Minibinder designs against a GNAT-family Ycf52 protein

The target is a Ycf52 protein (Syn7942_0773 homolog) of the GNAT N-acetyltransferase family, from the Terrabacteria group.

Target sequence: MFFSTDRELDLYELEELCDSVGWARRPLRKVKKAIECSFLVVSMWEVRGNRRRLVGFARATSDHAFNATVWDVVVHPHYQSKGFGKALMKFMIRKLRGEDISNITLFADPQVVDFYRRLGFVLDPEGIKGMFWYPD

Starting binder, the first baseline: MDVEKLLEAAKKAFAERFGDDNLLSVSIVLYPDEDEDDDDLFVFISGAYKDPDSDDDELDYLVAFVDGNTIELDKPDDDFEEVEVNLN

This is the structural model for those sequences.
């Protein structure tokens, strides 16, 4: 198993990974654009002989100075609850801190809030709230 | 970093957790910091094992984390096991 920051990913393989965790299929054009516009992309790979399989992914957007936001954190179901999600996030955080990013944020589904808290993320620091705008 | 000491400590930790007969491999991957003035490394340690409770002979995996002089294993119930490692 190894991590990579290489942006050249097989988008069909990425979407198969996302499908395996129950995500709705996304247009590959938009996925490609999201990766291209990301500040950092991290992939996790399983090695099987001479081949490798994508088994984890995360990306971050950033202003390159103050803020980075982590998106699309996914681990293949076979590797969930075995420390690989924690390892992926620790690798991401270290890379972002190495780029002198001051603040690292994310948006967590309720069922994974405790996972991120154990990594040192703080829910609603100082009462600050996330706000979402939706079209009518 | 003494990679041989780290590897032996990781093997010991995984063998104590799974038993020698169930442990198939231990992998250590090192990621250097891009800052040339900094000797910090990200260490990714994984063990591959046969789950003794599985009837389908499926391979399973676990991650170990280095925390100072210790190695922590992620257990299925979120418990951690520490093994001291001298990385000097």
């Amino acid at each position: 198993m190894f991590f990579s920051t290489d942006r050249e990913l097989d988008l069909y393989e990425l979407e198969e990974l996302c499908d395996s965790v129950g995500w709705a299929r996304r247009p590959l054009r938009k996925v490609k654009k999201a990766i291209e516009c990301s500040f950092l992309v991290v992939s996790m790979w399983e090695v099987r002989g001479n081949r490798r399989r994508l088994v984890g992914f995360a990306r971050a957007t950033s202003d390159h100075a103050f803020n980075a936001t982590v998106w699309d954190v996914v681990v293949h179901p076979h590797y969930q609850s075995k420390g690989f999600g924690k390892a992926l996030m620790k690798f991401m955080i270290r890379k972002l801190r190495g780029e002198d990013i001051s603040n690292i944020t994310l948006f967590a589904d309720p069922q994974v809030v405790d996972f991120y808290r154990r990594l040192g993320f703080v829910l609603d620091p100082e009462g600050i709230k996330g706000m979402f705008w939706y079209p009518d | 970093m003494d990679v041989e000491k780290l590897l032996e400590a990781a093997k010991k930790a995984f063998a104590e957790r799974f038993g020698d007969d169930n442990l198939l491999s231990v992998s250590i991957v090192l990621y250097p910091d891009e800052d040339e003035d900094d000797d910090d490394l990200f260490v990714f340690i994984s063990g591959a094992y046969k789950d003794p409770d599985s009837d389908d002979d499926e391979l399973d995996y676990l991650v170990a984390f280095v925390d100072g002089n210790t190695i922590e294993l992620d257990k299925p119930d979120d418990d951690f096991e520490e093994v001291e490692v001298n990385l000097n």

None of these binders has been made or assayed, so every structure and binding effect here is a prediction.

Design 1. The binder receives p.Phe44Leu and p.Asp67Glu. Phe44, on its second strand, packs against target Met1, Phe2, Phe3, Phe84 and Ala87, while Asp67 has no steady partner. We'd expect this variant to bind more strongly than the start, and it becomes the baseline. Leu44 reaches only target Met1 and Phe3, Glu67 stays unpaired, and binder Glu72 gains a salt bridge to target Lys90. A smaller side chain at 44 may let the surfaces settle together, but neither mutation is tried alone.

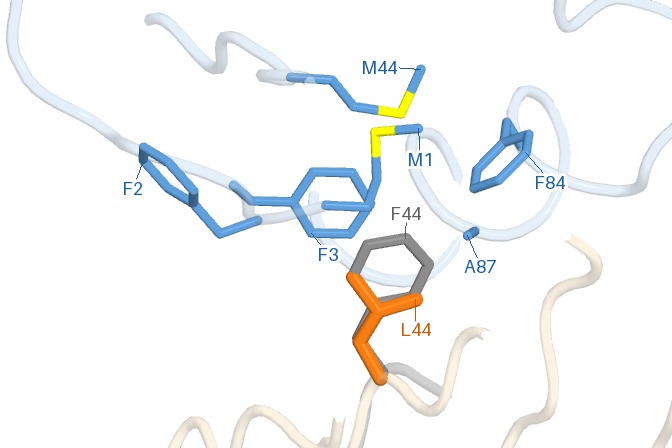
Close-up of p.Phe44Leu, with the old side chain gray, the new one orange, and target Met1, Phe2, Phe3, Met44, Phe84 and Ala87 blue. These views use one predicted model apiece and draw its polar contacts as dashes; the text goes by what most predictions agree on, which may be fewer bonds.

Design 2. The mutations are p.Ser27Glu, p.Leu41Ala and p.Leu62Asn. Ser27 has no steady contact, and Leu41 and Leu62 only graze target Arg94 and Lys82, respectively. With these changes the binder likely ranks alongside the baseline, which stays. All three new side chains remain peripheral. Binder Glu67 takes over the bridge to target Lys90 from Glu72, which may be an even trade.

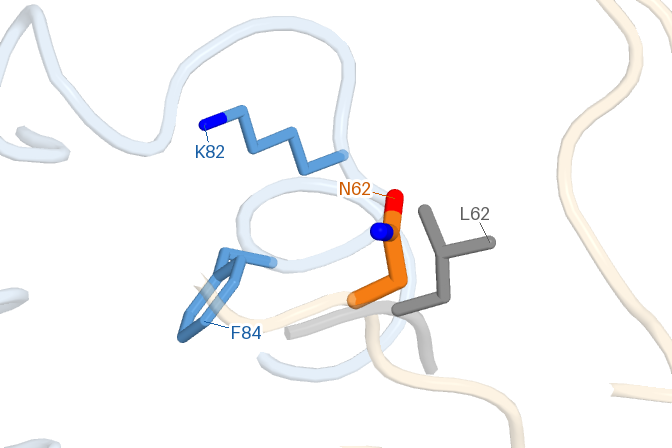
p.Leu62Asn with target Lys82 and Phe84.

Design 3. The single mutation p.Val29Ala shortens a first-strand residue that lightly touches target Met1 and Phe2. Predicted binding is lower, and the mutation is dropped. Ala29 still brushes both residues, but the binder shifts: its Asp60 loses a salt bridge to target Lys82, and its Val63 leaves target Gly83 and Phe84, despite new contacts elsewhere. Valine favors strands, so it may help hold the sheet in its binding shape.

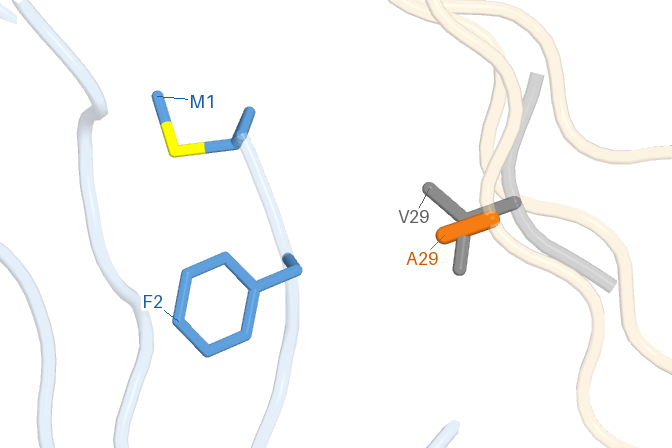
p.Val29Ala with target Met1 and Phe2.

Design 4. This design combines p.Ser46Phe, p.Glu58Thr and p.Tyr61Val. Ser46 and Glu58 skim target Met1 and His78, respectively, while Tyr61 lies against target Met1, Tyr79 and Phe84. The variant is predicted to lose much of its affinity and is discarded. No reliable binding mode emerges. Removing the tyrosine ring could leave a hydrophobic patch uncovered, and a ring at 46 could crowd it, but the effects cannot be separated.

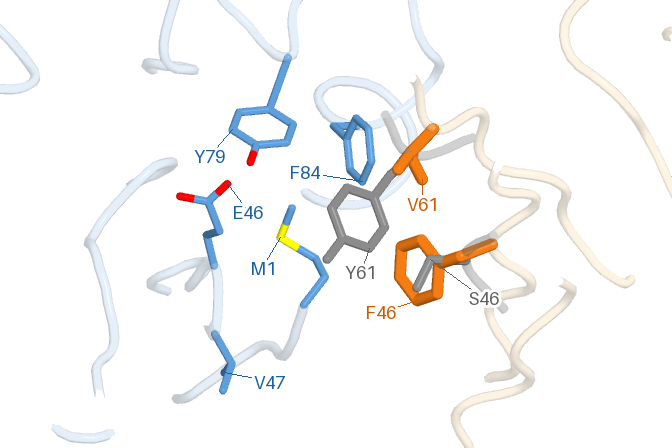
p.Tyr61Val and p.Ser46Phe with target Met1, Glu46, Val47, Tyr79 and Phe84.

Design 5. Three acidic residues change through p.Glu72Asp, p.Asp77Met and p.Asp78Tyr. Glu72 pairs with target Lys90, Asp77 just reaches target Ser81, and Asp78 rests on target Phe115. We'd expect far weaker binding than the baseline's, so none is kept. The binder's placement becomes uncertain. Aspartate may be too short at 72, or the loop may not accommodate two bulky, uncharged side chains.

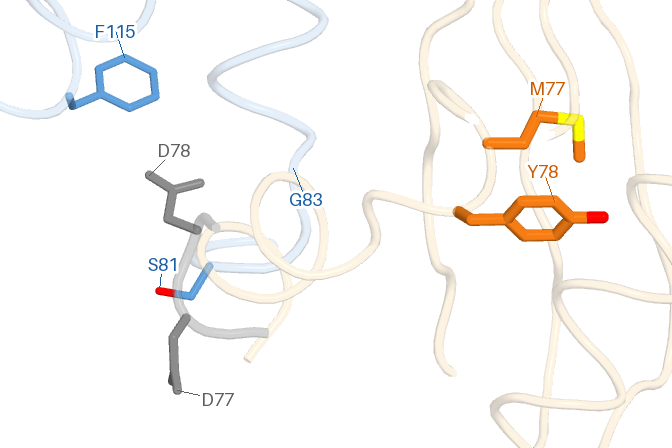
p.Asp78Tyr and p.Asp77Met, laid onto the baseline's pose, with target Ser81, Gly83 and Phe115.

Design 6. Here p.Phe42Leu accompanies p.Glu72Gln and p.Asp77Asn. Phe42, on the second strand, sits among target Phe3, Lys90, Phe91 and Arg94; Glu72 bridges to target Lys90, and Asp77 grazes target Ser81. The binder likely ranks far below the baseline, which stands. No dependable complex is obtained. Losing the ring from an aromatic cluster is a plausible cause, as is losing two negative charges opposite a lysine-rich surface.

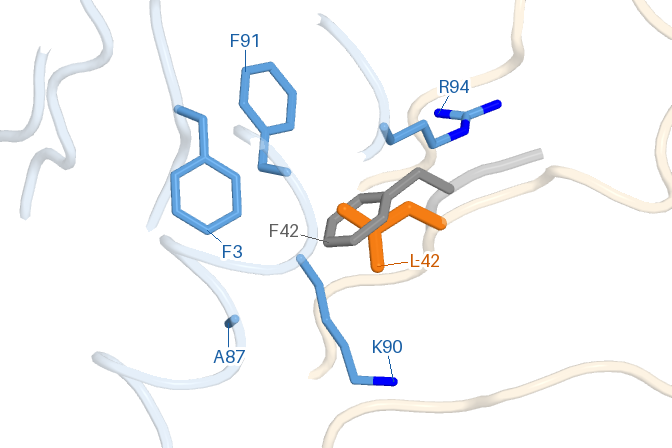
p.Phe42Leu with target Phe3, Ala87, Lys90, Phe91 and Arg94.

Design 7. On its own, p.Ser46Thr adds a methyl group to a second-strand residue in faint contact with target Met1. Predicted binding is steady, and the baseline keeps serine. Thr46 brushes target Met1 and Phe84, apparently too lightly to matter here.

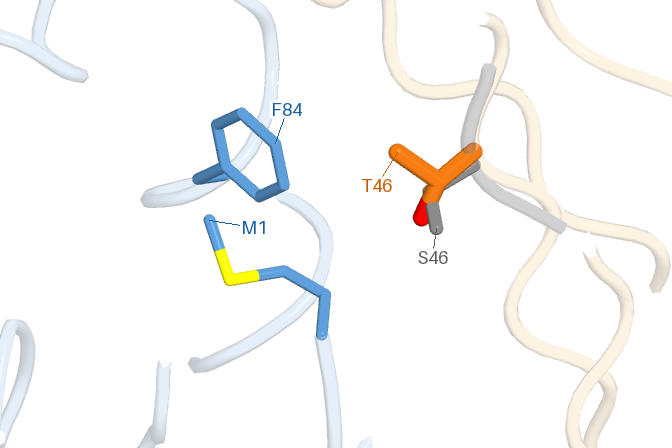
p.Ser46Thr with target Met1 and Phe84.

Design 8. Now p.Ser46Thr is paired with p.Phe65Thr. Ser46 grazes target Met1, and Phe65, on the third strand, covers Lys86, Ala87 and Lys90 of a target helix. The variant loses predicted affinity and is set aside. Thr46 remains marginal, and Thr65 packs only against target Lys90. Since p.Ser46Thr alone is neutral, the cost in this background probably comes from giving up the ring's packing without gaining a polar bond.

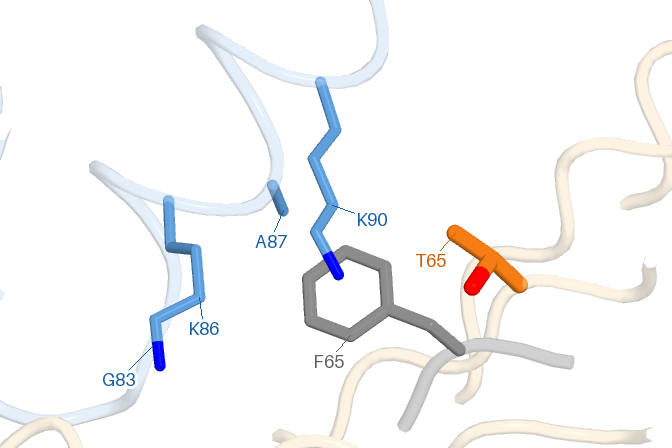
p.Phe65Thr with target Gly83, Lys86, Ala87 and Lys90.

Design 9. This design carries p.Leu62Asn, p.Phe65Thr and p.Lys75Leu. Leu62 skims target Lys82, Lys75 skims target Ser81 and Lys82, and Phe65 lies across target Lys86, Ala87 and Lys90. We'd expect stronger binding than the baseline's, and all three are carried forward. Thr65 now packs on target Ala87 and hydrogen-bonds to Lys90, while Asn62 and Leu75 make only light contact. Binder Ser46 gains a hydrogen bond to the backbone of target Met1, and binder Glu58 a salt bridge to target Arg48. Threonine may suit 65 when its hydroxyl finds a partner, and removing Lys75 may ease repulsion from the target's lysines. No single mutation can take the credit.

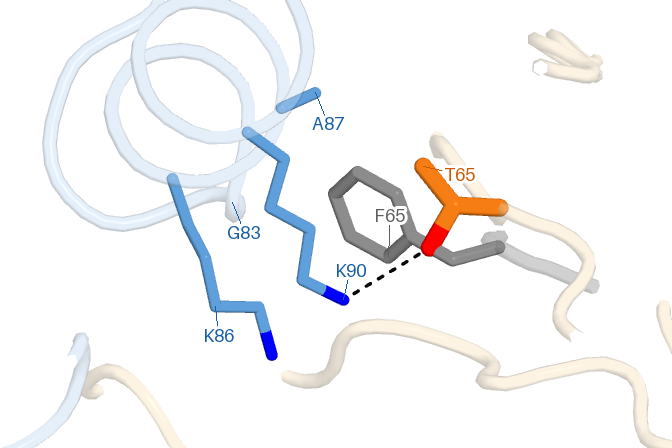
p.Phe65Thr with target Gly83, Lys86, Ala87 and Lys90.

Design 10. The lone mutation p.Phe42Met replaces the ring that contacts target Phe3, Lys90, Phe91 and Arg94. The binder likely ranks far below the baseline, so phenylalanine stays. Met42 keeps three of these partners but loses target Phe3. A flexible chain seems a poor substitute for a flat ring that spans both target phenylalanines.

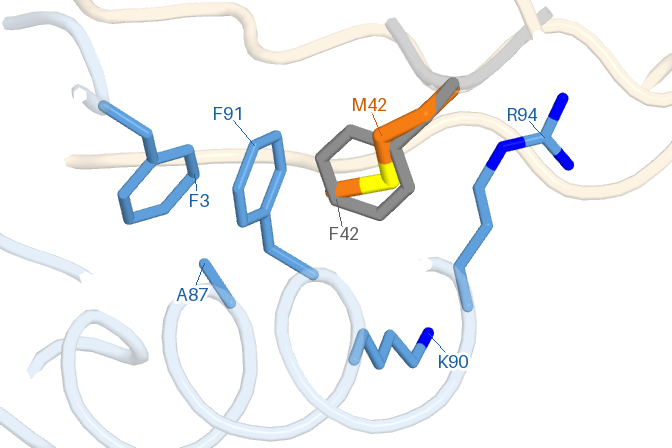
p.Phe42Met with target Phe3, Ala87, Lys90, Phe91 and Arg94.

Design 11. The mutations are p.Asp40Glu and p.Leu75Glu. The backbone of loop residue Asp40 hydrogen-bonds to target Arg94, and Leu75 grazes target Ser81. Computed binding is lower, and neither is adopted. Glu40 keeps the backbone bond, but Glu75 finds no steady partner, and the binder moves, losing the bond from its Ser46 to target Met1. Added negative charge apparently does not help by itself.

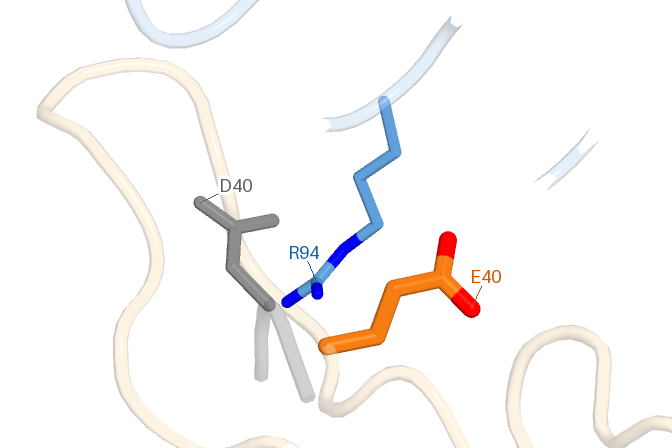
p.Asp40Glu with target Arg94.

Design 12. This design joins p.Phe42Tyr, p.Leu44Gln and p.Glu58Asp. Phe42 occupies the site between target Phe3, Lys90, Phe91 and Arg94, Leu44 packs against target Phe3, and Glu58 pairs with target Arg48 and Arg53. The variant is expected to lose a great deal of affinity and is dropped. It has no trustworthy docked position. The hydroxyl and amide may be costly to bury in a hydrophobic patch, and aspartate may fall short of the arginines.

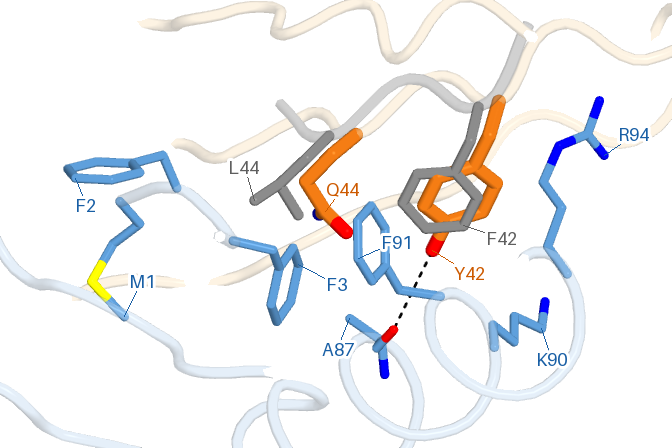
p.Phe42Tyr and p.Leu44Gln with target Met1, Phe2, Phe3, Ala87, Lys90, Phe91 and Arg94.

Design 13. Here p.Val29Ile and p.Tyr61His come with p.Phe42Met. Val29 brushes target Met1 and Phe2, and Phe42 fills the site by target Phe3 and Phe91. Tyr61 packs on target Met1, Glu46, Tyr79 and Phe84, and also hydrogen-bonds to that glutamate. We'd expect much weaker binding, and the baseline is unchanged. The complex cannot be modelled with confidence. Since p.Phe42Met is very costly alone, this says little about the other two mutations.

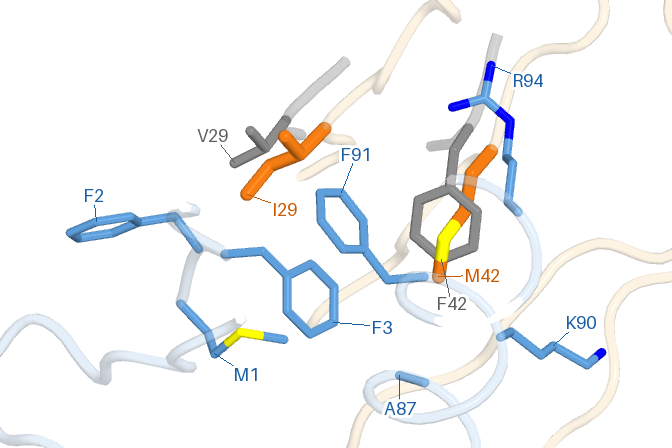
p.Phe42Met and p.Val29Ile with target Met1, Phe2, Phe3, Ala87, Lys90, Phe91 and Arg94.

Design 14. Three starting residues return through p.Leu44Phe, p.Thr65Phe and p.Glu67Asp. Leu44 touches target Phe3, Thr65 contacts target Ala87 and Lys90, and Glu67 just reaches that lysine. The binder likely ranks below the baseline, and the reversions are not kept. Both rings recover broad packing, but the hydrogen bond at 65 disappears, along with links from binder Ser46, Glu58 and Glu72 to target Met1, Arg48 and Lys86, respectively. The extra bulk may keep these polar pairs apart.

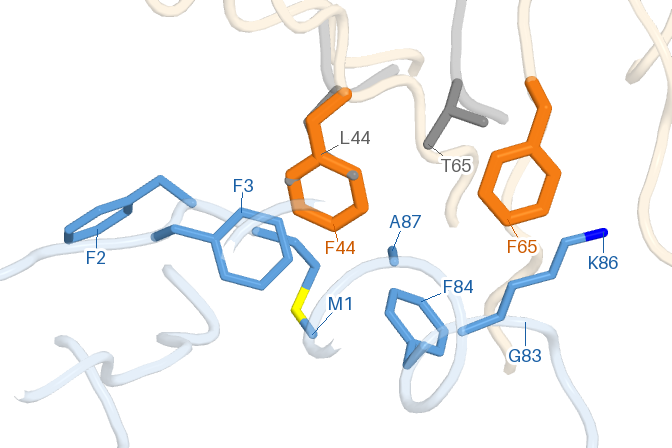
p.Leu44Phe and p.Thr65Phe with target Met1, Phe2, Phe3, Gly83, Phe84, Lys86 and Ala87.

Design 15. The mutations p.Glu58Gln and p.Asp74Lys change two acids. Glu58 forms salt bridges with target Arg48 and Arg53, while Asp74 rests on target Gly83 and pairs with Lys86. Predicted binding is lower, so both acids stay. Gln58 only grazes target Arg48, and Lys74 lies against target Lys82 and Gly83. The lost bridges and a positive charge among lysines are likely causes, in unknown proportion.

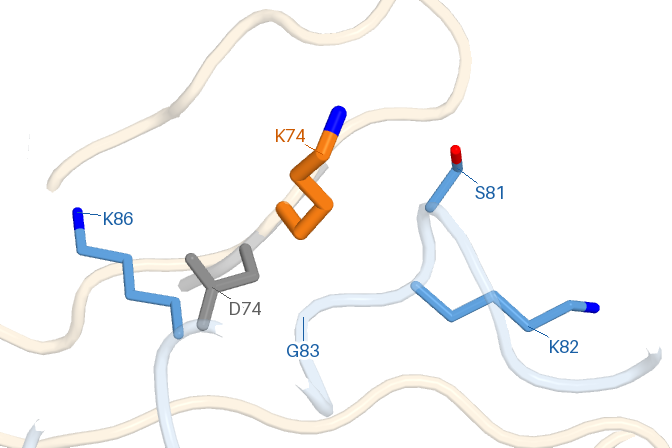
p.Asp74Lys with target Ser81, Lys82, Gly83 and Lys86.

Design 16. This design pairs p.Glu34Ala with p.Phe42Met. Loop residue Glu34 sits near the like charge of target Glu99, and Phe42 contacts target Phe3, Lys90, Phe91 and Arg94. The variant loses much of its predicted affinity and is discarded. Ala34 removes the charge conflict, but Met42 holds only target Phe91 and Arg94. Any electrostatic relief seems too small to offset the missing ring.

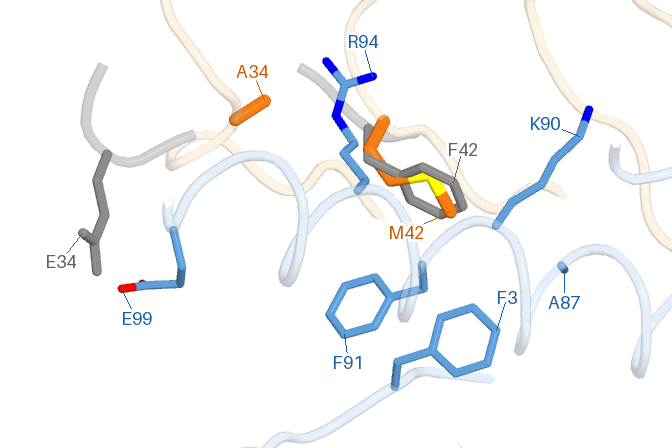
p.Phe42Met and p.Glu34Ala with target Phe3, Ala87, Lys90, Phe91, Arg94 and Glu99.

Design 17. The single mutation p.Ser46Thr is applied to the current baseline, where Ser46 packs against target Met1 and hydrogen-bonds to its backbone. We'd expect stronger binding, and this variant becomes the baseline. Thr46 keeps the packing but not the hydrogen bond, so the contacts do not explain the gain. Threonine's preference for strands may help, though its neutrality in design 7 suggests that any benefit depends on the surrounding residues.

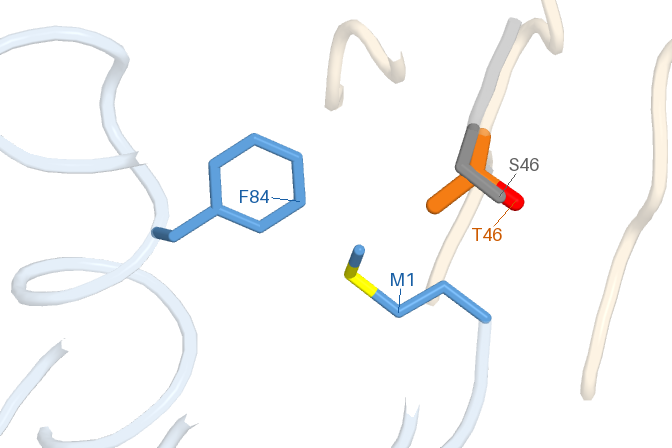
p.Ser46Thr with target Met1 and Phe84.

Design 18. The mutations are p.Asp37Ser, p.Val63Ala and p.Asp74Tyr. Asp37 has no steady contact, Val63 packs against target Gly83 and Phe84, and Asp74 touches target Gly83 and bridges to Lys86. The binder likely ranks below the baseline, which is retained. Ser37 remains unpaired, and Ala63 keeps valine's partners while adding a backbone bond to target Lys82. Tyr74 trades the salt bridge for packing on target Lys86 and a hydrogen bond to Lys90. Binder Glu58 and Tyr61 lose their bonds to target Arg48 and Val47, perhaps because the smaller alanine seats the sheet differently.

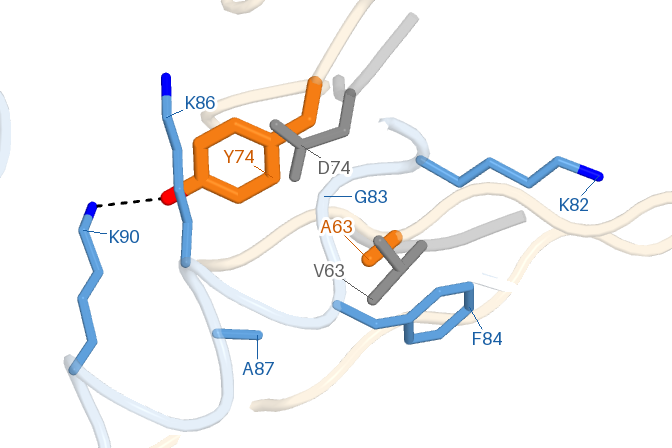
p.Val63Ala and p.Asp74Tyr with target Lys82, Gly83, Phe84, Lys86, Ala87 and Lys90.

Design 19. Here p.Asp74Tyr comes with p.Leu24Ile and p.Leu41Ala. Asp74 contacts target Gly83 and Lys86, Leu24 has no steady partner, and Leu41 skims target Arg94. Predicted binding is steady, and the baseline stays. Ile24 and Ala41 remain peripheral. Tyr74 again packs on target Gly83 and Lys86 and bonds to Lys90, while binder Thr65 and Glu72 lose their bonds to target Lys90 and Lys86, respectively. This looks like an even exchange, which points to p.Val63Ala as the likelier cost in design 18 without isolating it.

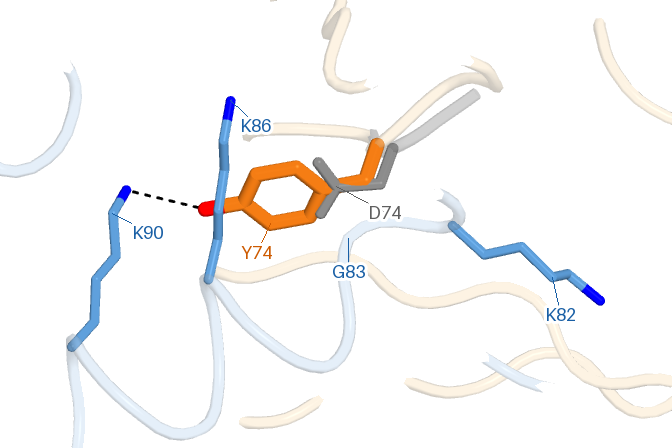
p.Asp74Tyr with target Lys82, Gly83, Lys86 and Lys90.

The best binder overall is design 17, carrying p.Phe44Leu, p.Ser46Thr, p.Leu62Asn, p.Phe65Thr, p.Asp67Glu and p.Lys75Leu. It is predicted to bind far better than the start, with a confidently modelled interface.

Final binder: MDVEKLLEAAKKAFAERFGDDNLLSVSIVLYPDEDEDDDDLFVLITGAYKDPDSDDDELDYNVATVEGNTIELDLPDDDFEEVEVNLN

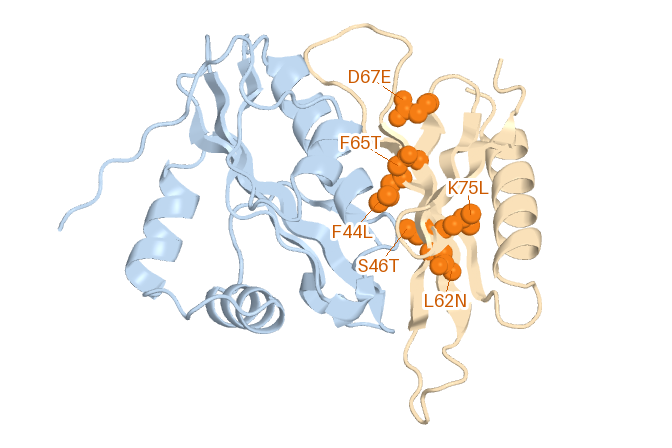
The final complex, with the target pale blue, the binder pale orange, and side chains that differ from the start as orange spheres.

The predictions favor a binder sheet that covers the target's N-terminal residues and its helix from Phe84 to Arg94. The clearest requirement is binder Phe42, which shares target Phe3 and Phe91 with binder Tyr31. Binder Tyr61 and Val63 cover the patch around target Phe84, although neither is changed alone. Valine is preferred to alanine at 29. Moderate side chains suit the middle of the binder's sheet: leucine at 44, threonine at 46, and threonine at 65 when it can hydrogen-bond to target Lys90.

Around this core, the predictions favor acids with basic partners in reach: binder Glu58 with target Arg48, binder Asp60 with target Lys82, and binder Glu67, Glu72 and Asp74 with target Lys86 and Lys90. Tyrosine appears tolerable at 74. Above all, they argue against replacing Phe42. On the weaker evidence of combined mutations, they also disfavor polar residues at 44, rings at 46, smaller residues at 61 and 63, lysine at 74, shortening or neutralizing Glu58 and Glu72, and bulky replacements for Asp77 and Asp78, whose backbones bond to target Ser81.